The target is the bacterial protein CopG.

Target sequence: MTMIKHVFLRGGFALMVAAFPMATLAAEITVYKSAQCGCCKKWVEHMRQNGFEVTAVDVRNLDEIKRKHAVPGHLAACHTSIAGGYVVEGHVPADAVKRLLSERPKVMGIAVPGMPMGSPGMEGDRKDSYEIMSFDTAGETKVFERR

Starting binder, a 94-residue minibinder: DDDDDDDDEFMRMIARQMAGNLYQALRRKKEKNDDDDDDKDVRDGFKLLEKLVEEIEDGISMDTLRKLYNLNKKYVSKDTMEYFRSMLYDFFNQ

Co-folded model of the target and the binder:
């Protein structure tokens, strides 16, 4: 009977697979910013508090980073981030980035133009409503989410 | 030389924030009343914003900052304008 061989083979393979559990599930994000940007630092903290593994990189020429990643000029913000192959431009809430990574829409990235009061890194007494925009390779923008 | 590059980068950062907040304000105004492309004020606002974004990319100047600030006064909240004023003050007094 060949059943014993299948059981033996399965037992050995399962042990090797179990040695690499879910240790790499934390989402990673690289943040390019000016060294002196205080609100950018607050946004990095927001992302860390929401389970992202953040690498913050201080650069002198953010425009070069934005050009490399085809960030539309009208969406350009004070920092540019890369997560899961997507561009994350500006003060995007962590839960919107998680939705982006989960749904994986056919876009280049998402952006929050400006620094709306109450967006992550801009905490205070007031909260302005704002839009999170998606953009594609042609620079066409759509509303991804309203906050 | 390096000081000049740092100043330009900081000016661009301020300018982009003003441009972005202006974009958000114009978007809200457009979505609120869309029986039209007849809101000339909003169309004129987007046209000016487009030009100013090009100035940021081609070479930031104090004139660009002044234009963005004045255009923001028309569309954004008083509290947001106070924040921009604070950023500009920090830039000039560094």

No experiment stands behind the structures or binding outcomes described here; all are predictions.

## Candidate 1: positions 12 and 85

The starting design, the current lead, receives R12->K and R85->L. Binder R12, in helix 1, lies against target D63 and forms a salt bridge with it; R85, in helix 4, has no lasting target contact. Against the current lead, predicted binding is about a tie. K12 keeps the salt bridge and L85 stays off the interface, so the chemistry that meets the target changes little.

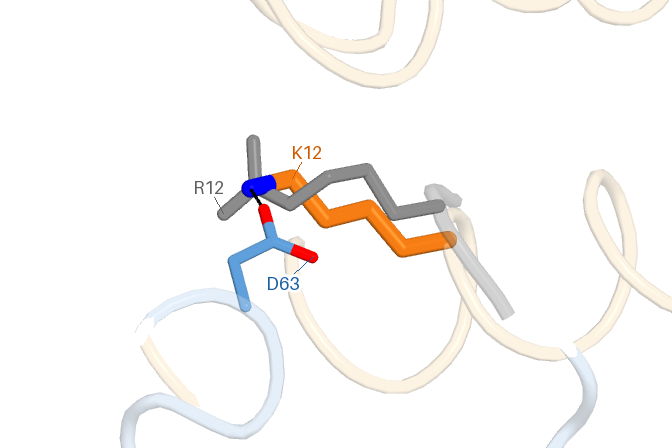
R12->K beside target D63, with the old side chain gray, the new one orange and target residues blue. In every panel, a dashed line is a polar contact in that particular model; a bond that most other predictions lack is treated as absent in the text.

## Candidate 2: positions 12 and 31

R12->P and E31->G replace helix 1 residues that form salt bridges with target D63 and R146, respectively. When introduced into this binder, they have little effect on predicted binding. Neither new residue holds a contact, and binder D6 trades target R60 for Q36. The original salt bridges at 12 and 31 therefore seem dispensable.

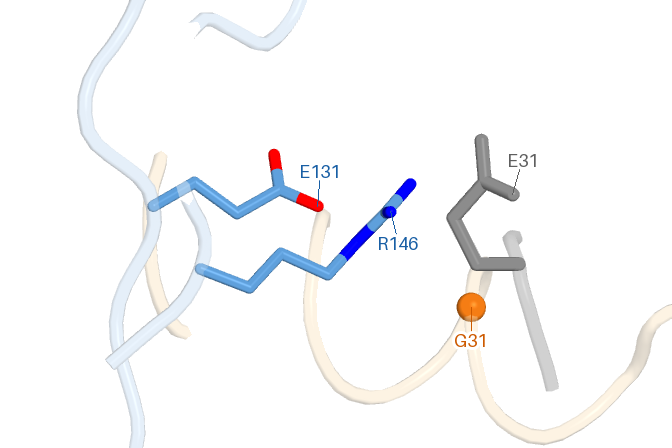
E31->G with target E131 and R146.

## Candidate 3: positions 21, 28, 57 and 83

The mutations are N21->D, R28->T, E57->S and Y83->I. Binder N21 and R28 hydrogen-bond to the backbones of target M115 and S129, respectively. E57 grazes target G73, while N21 and Y83 both rest on M115. Per the model, the set probably lowers affinity. D21 keeps the backbone bond and lies against target G114, and I83 still meets M115, but T28 and S57 lose contact. The missing bond to S129, or a new charge beside a largely nonpolar loop, could be responsible.

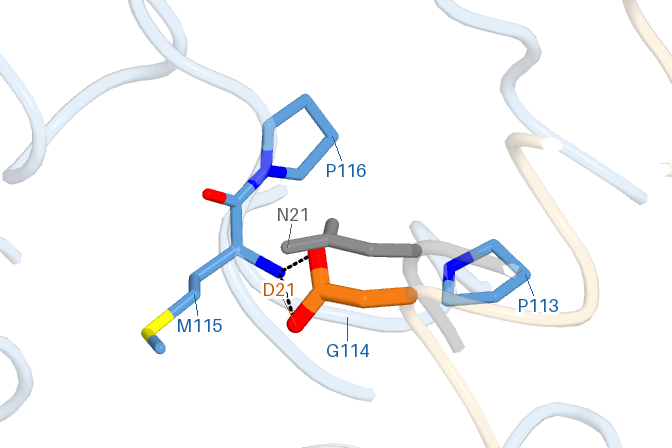
N21->D with target P113, G114, M115 and P116.

## Candidate 4: positions 6, 9, 12 and 16

D6->E, E9->M, R12->F and R16->L all fall in helix 1. Binder D6 pairs with target R60, and E9 hydrogen-bonds to the target's L62 backbone. R12 and R16 form salt bridges with target D63, with R16 also touching K66 and A76. With these mutations, the binder is predicted to bind much less avidly. E6 loses contact, while M9 lies against target R60 and N61, F12 against D63, and L16 against A76 and A77. Greasy side chains now cover a charged patch, plausibly leaving target D63 without a polar partner.

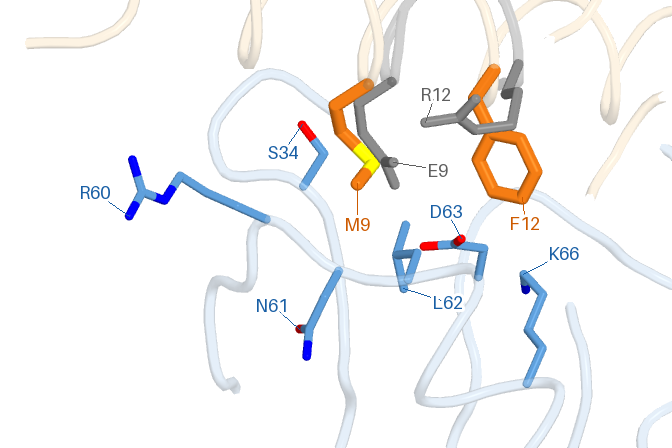
E9->M and R12->F with target R60, N61, L62, D63 and K66.

## Candidate 5: positions 5 and 23

D5->E changes a residue with no stable contact, and Y23->Q replaces a helix 1 ring nestled against target H74, L75 and P113. In predicted binding, this is a step backward from the current lead. E5 gains a salt bridge with target R60. Q23 hydrogen-bonds to the target's H74 backbone and keeps P113, but loses L75. The new polar contacts probably fail to replace the ring's broad packing.

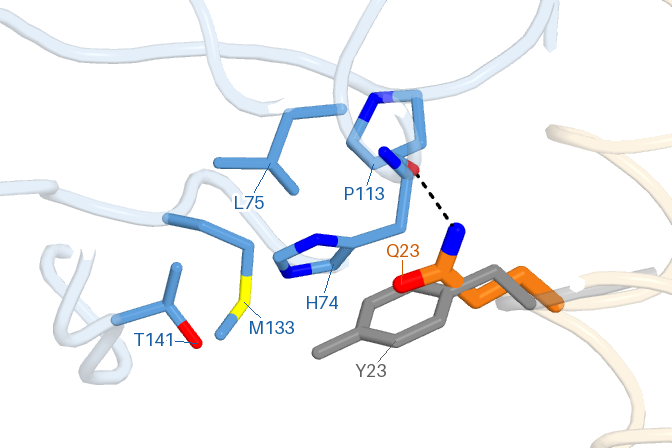
Y23->Q with target H74, L75, P113 and M133.

## Candidate 6: positions 5, 17, 23 and 24

Here D5->Y accompanies Q17->L, Y23->S and Q24->W. Binder Q17 touches target C78 and M115, and Y23 covers the H74 patch. Q24 rests on target P113 and Y130 and hydrogen-bonds to the backbones of P113 and E131. The computed effect on binding is strongly negative. Y5 and S23 hold no contact, L17 adds target G114, and W24 loses the E131 backbone bond. Contacts from binder R28, E31 and Y83 also vanish, suggesting that losing a ring at 23 and adding bulk at 24 unseats the helix.

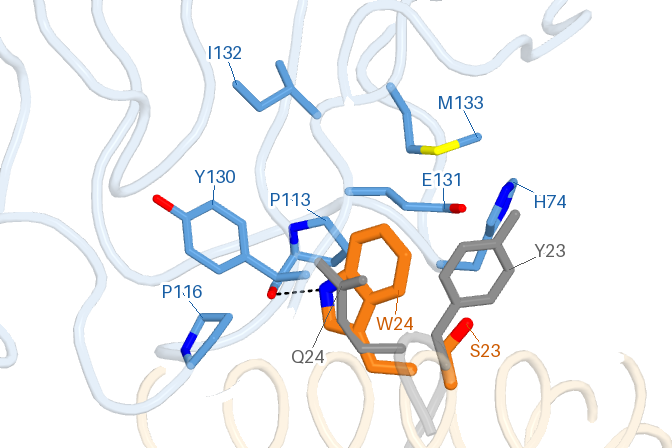
Q24->W and Y23->S with target H74, P113, Y130 and E131.

## Candidate 7: positions 12 and 13

R12->K again alters a partner of target D63, while M13->F changes a neighbour with no persistent contact. Compared with the current lead, modelled binding is roughly even. K12 keeps the salt bridge, F13 reaches target C37 and C78, and binder M87 meets target M115. The contacts do not explain why this extra packing brings no clear gain.

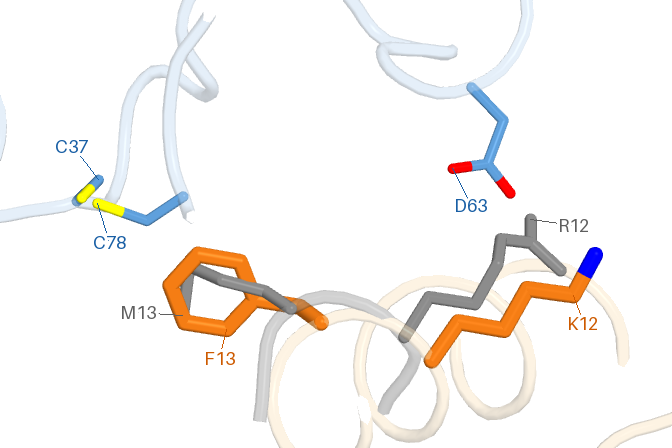
M13->F and R12->K with target C37, D63 and C78.

## Candidate 8: positions 2, 9, 23 and 31

This candidate combines D2->E, E9->D, Y23->E and E31->K. Binder D2 and E31 pair with target R60 and R146, E9 bonds to the L62 backbone, and Y23 lies across H74, L75 and P113. Together, the mutations are predicted to impair binding. E2 keeps its salt bridge, but D9 loses the backbone bond, E23 only brushes target H74 and P113, and K31 faces the like-charged R146. Any of these losses could contribute, though removing Y23 has now repeatedly accompanied a decline.

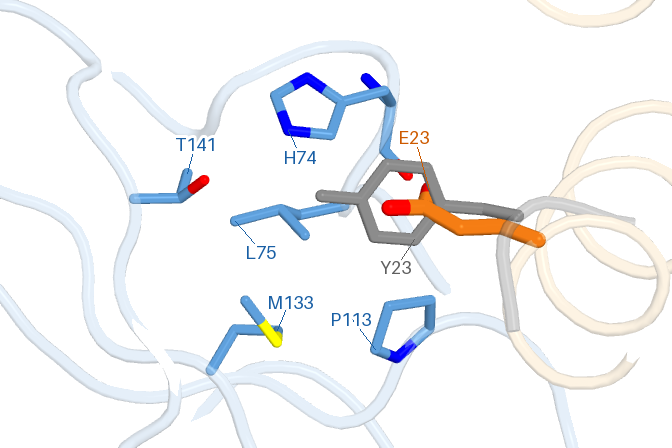
Y23->E with target H74, L75, P113 and M133.

## Candidate 9: positions 16 and 24

R16->Q replaces a salt-bridge partner of target D63, and Q24->Y replaces the amide that bonds to the target's P113 and E131 backbones. According to the model, the pair probably lowers affinity sharply. No reliable binding arrangement emerges, so new contacts cannot be described. A ring may fit poorly in the glutamine's place, as candidate 6 also suggests, but Q16 could share the blame.

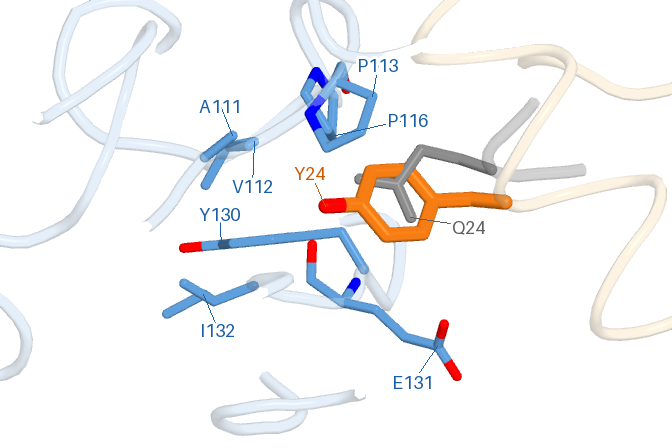
Q24->Y, laid onto the earlier design's pose, with target P113, P116, Y130 and E131.

## Candidate 10: positions 9 and 24

E9->Q neutralizes a residue that bonds to the target's L62 backbone near acidic D63, while Q24->E puts a charge on the partner of the P113 and E131 backbones. With both, the binder may well bind far less avidly, the model suggests. Again, its placement on the target is too uncertain to assign contacts. Glutamate has nearly the shape of glutamine but lacks its hydrogen-bond donor, so position 24 is the likelier cause.

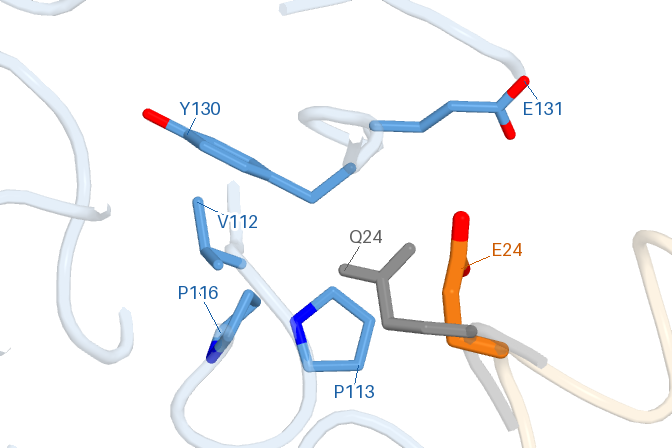
Q24->E with target P113, P116, Y130 and E131.

## Candidate 11: positions 9 and 16

E9->Q, at the target's L62 backbone, now comes with R16->Y, which replaces the arginine spanning target D63, K66 and A76. In predicted binding, this is neither a clear gain nor a loss. Q9 bonds to the target's R60 backbone. Y16 hydrogen-bonds to target D63 and lies against K66, A76 and A77, so a neutral donor can apparently stand in for the salt bridge. The tolerance of Q9 here also strengthens the case against E24 in candidate 10.

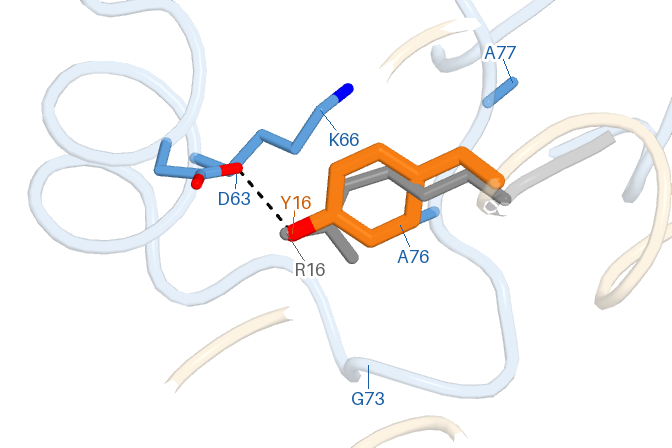
R16->Y with target D63, K66, A76 and A77.

## Candidate 12: positions 50 and 83

E50->M changes a helix 2 residue without a lasting contact, and Y83->M changes the helix 4 ring resting on target M115. The predicted effect on binding is positive, and this candidate becomes the current lead. M50 meets target H74, M83 settles among target M115, M117 and M122, and binder M87 also reaches M115. Flexible, nonpolar methionines probably mould well to these surfaces, although the two contributions cannot be separated.

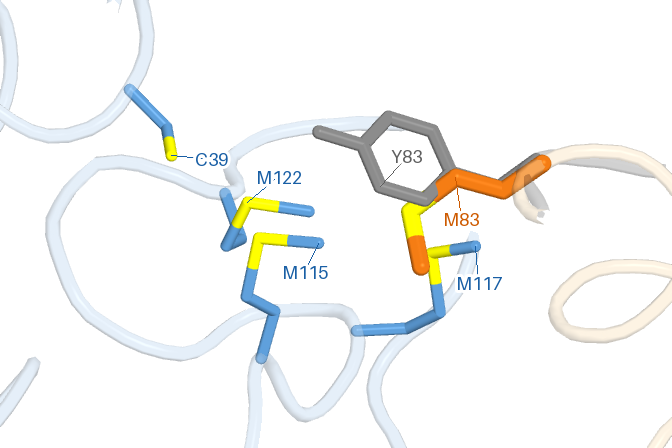
Y83->M with target C39, M115, M117 and M122.

## Candidate 13: positions 9, 12, 16 and 31

With M50 and M83 retained, the mutations are E9->Q, R12->K, R16->Y and E31->R. In the current lead, binder E9 touches target R60, R12 and R16 pair with D63, and E31 pairs with R146 while close to acidic E131. Against that design, the predicted advantage goes to the candidate, which becomes the current lead with all four mutations.

Q9 hydrogen-bonds to target N61 and the L62 and D63 backbones. K12 keeps the salt bridge to target D63, and Y16 hydrogen-bonds to the same residue. R31 bonds to target S129 and pairs with E131, despite the nearby positive R146. Since the other mutations appeared in earlier ties, R31 is a tempting explanation, but the richer bonding of Q9 in this background could matter too.

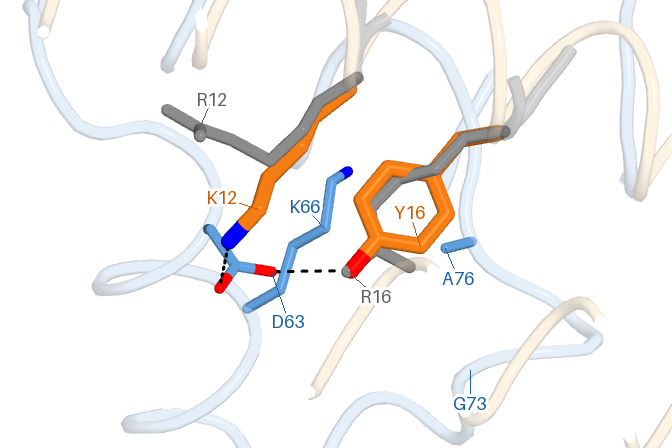
R16->Y and R12->K with target D63, K66, G73 and A76.

## Candidate 14: positions 20 and 79

G20->A adds a methyl group where helix 1 skims target P113 and G114, and D79->N neutralizes a helix 4 residue grazing target M117 and R126. Introduced into the current lead, they impair modelled binding. A20 presses on target P113 and N79 on M117, while binder Q9 loses its bonds to target N61 and L62. The methyl may nudge the helix out of place, or the lost attraction to target R126 may matter.

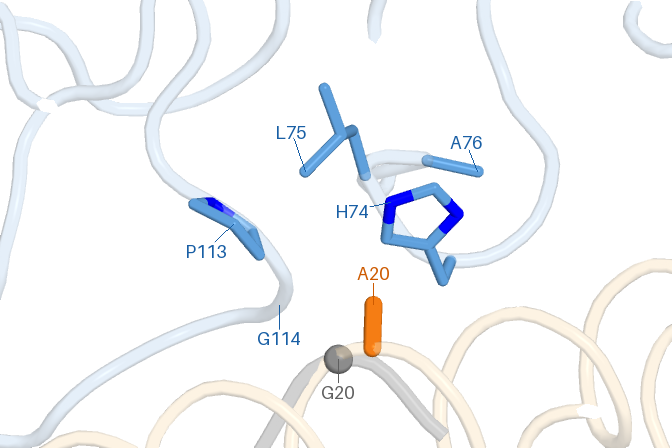
G20->A with target H74, L75, A76, P113 and G114.

## Candidate 15: positions 45 and 75

G45->A in helix 2 and Y75->F in helix 3 alter binder residues with no stable target contact. Per the model, they probably leave affinity about unchanged. Neither replacement engages the target, as expected for modest changes away from the interface, and the current lead stands.

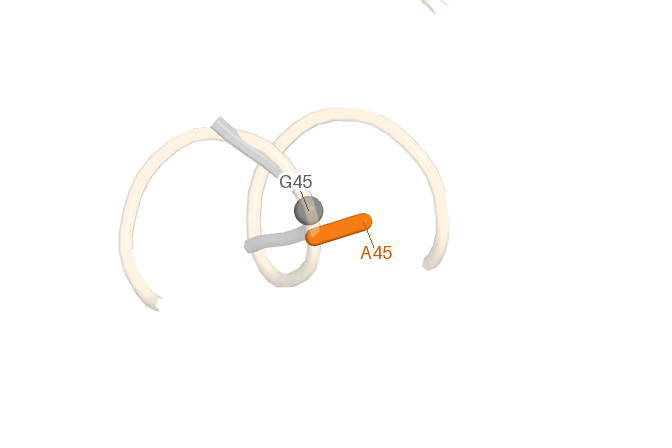
G45->A, with no target residue close enough to be drawn.

## Candidate 16: positions 21, 27, 31 and 53

The mutations are N21->D, R27->V, R31->K and V53->I. Binder N21 rests on target G114 and M115, and V53 on G73 and H74. R27 and R31 both pair with target E131, and R31 also bonds to S129. With this set, the binder is expected to bind much less avidly. V27 loses its salt bridge, and K31 keeps its own but loses target S129. I53 preserves the packing, and D21 adds a bond to the target's M115 backbone. A weaker hold around target E131 is a plausible cause, though D21 also appeared in the decline of candidate 3.

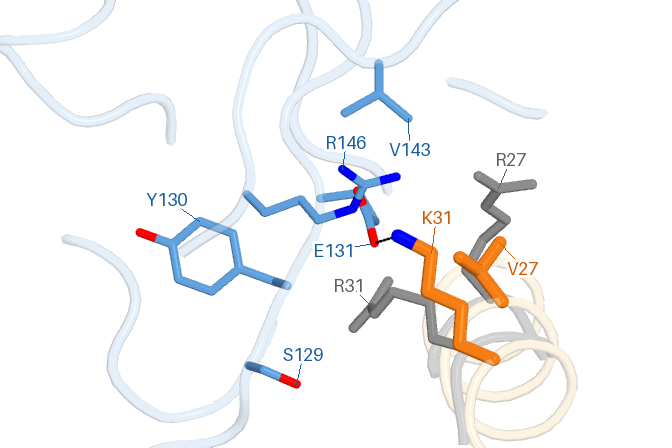
R31->K and R27->V with target S129, E131 and R146.

## Candidate 17: positions 17, 21, 31 and 57

Q17->R and N21->L replace the amides flanking target M115. R31->H changes a partner of target S129 and E131, and E57->D shortens a residue skimming G73. In predicted binding, this is a large step backward. R17 bonds to the target's M115 backbone but leaves C78, L21 shifts from M115 toward P116, and H31 loses contact. D57 pairs with target R67 but approaches acidic D63, and binder Q9 loses its bonds to target N61 and L62. The disruption seems too widespread to assign to one mutation.

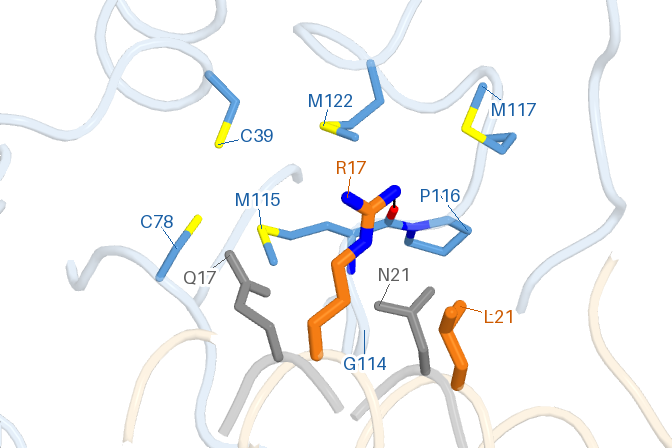
Q17->R and N21->L with target C78, G114, M115 and P116.

## What the predictions favor

The best design overall is candidate 13, which carries E9->Q, R12->K, R16->Y, E31->R, E50->M and Y83->M. It is predicted to bind better than the start, with a confidently modelled interface.

Final sequence: DDDDDDDDQFMKMIAYQMAGNLYQALRRKKRKNDDDDDDKDVRDGFKLLMKLVEEIEDGISMDTLRKLYNLNKKYVSKDTMEMFRSMLYDFFNQ

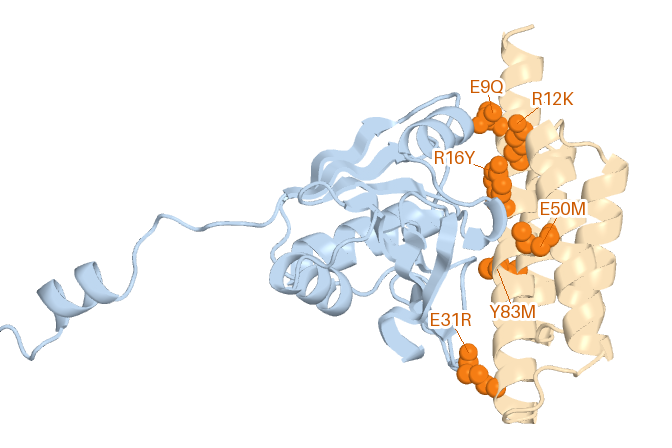
The final complex, with the target pale blue, the binder pale orange and side chains that differ from the start as orange spheres.

Helix 1 carries most of the interface. At its centre, the predictions favor an aromatic ring at binder position 23, against target H74, L75 and P113, and a glutamine at 24 that bonds to the target backbone. Every candidate that replaces either fares worse, although always with other mutations present. Glycine at 20 and the amides at 17 and 21 also seem worth keeping beside the target's P113 to M115 loop.

Around target R60 to D63, the favored side chains are polar: glutamine at binder position 9 and a long hydrogen-bond donor, tyrosine or arginine, at 16. Position 12 is permissive. Further along the helix, the best design directs arginines at 27, 28 and 31 toward target S129 and E131. Nonpolar side chains suit the flanks, with binder M50 and V53 at target H74 and binder M83 and M87 at the methionine-rich loop.

The predictions argue against small or nonaromatic polar residues at 23, bulk or negative charge at 24, aspartate at 21, and a wholly hydrophobic face opposite target D63. Additional contacts alone do not ensure a predicted gain, and mutations away from the interface offer little.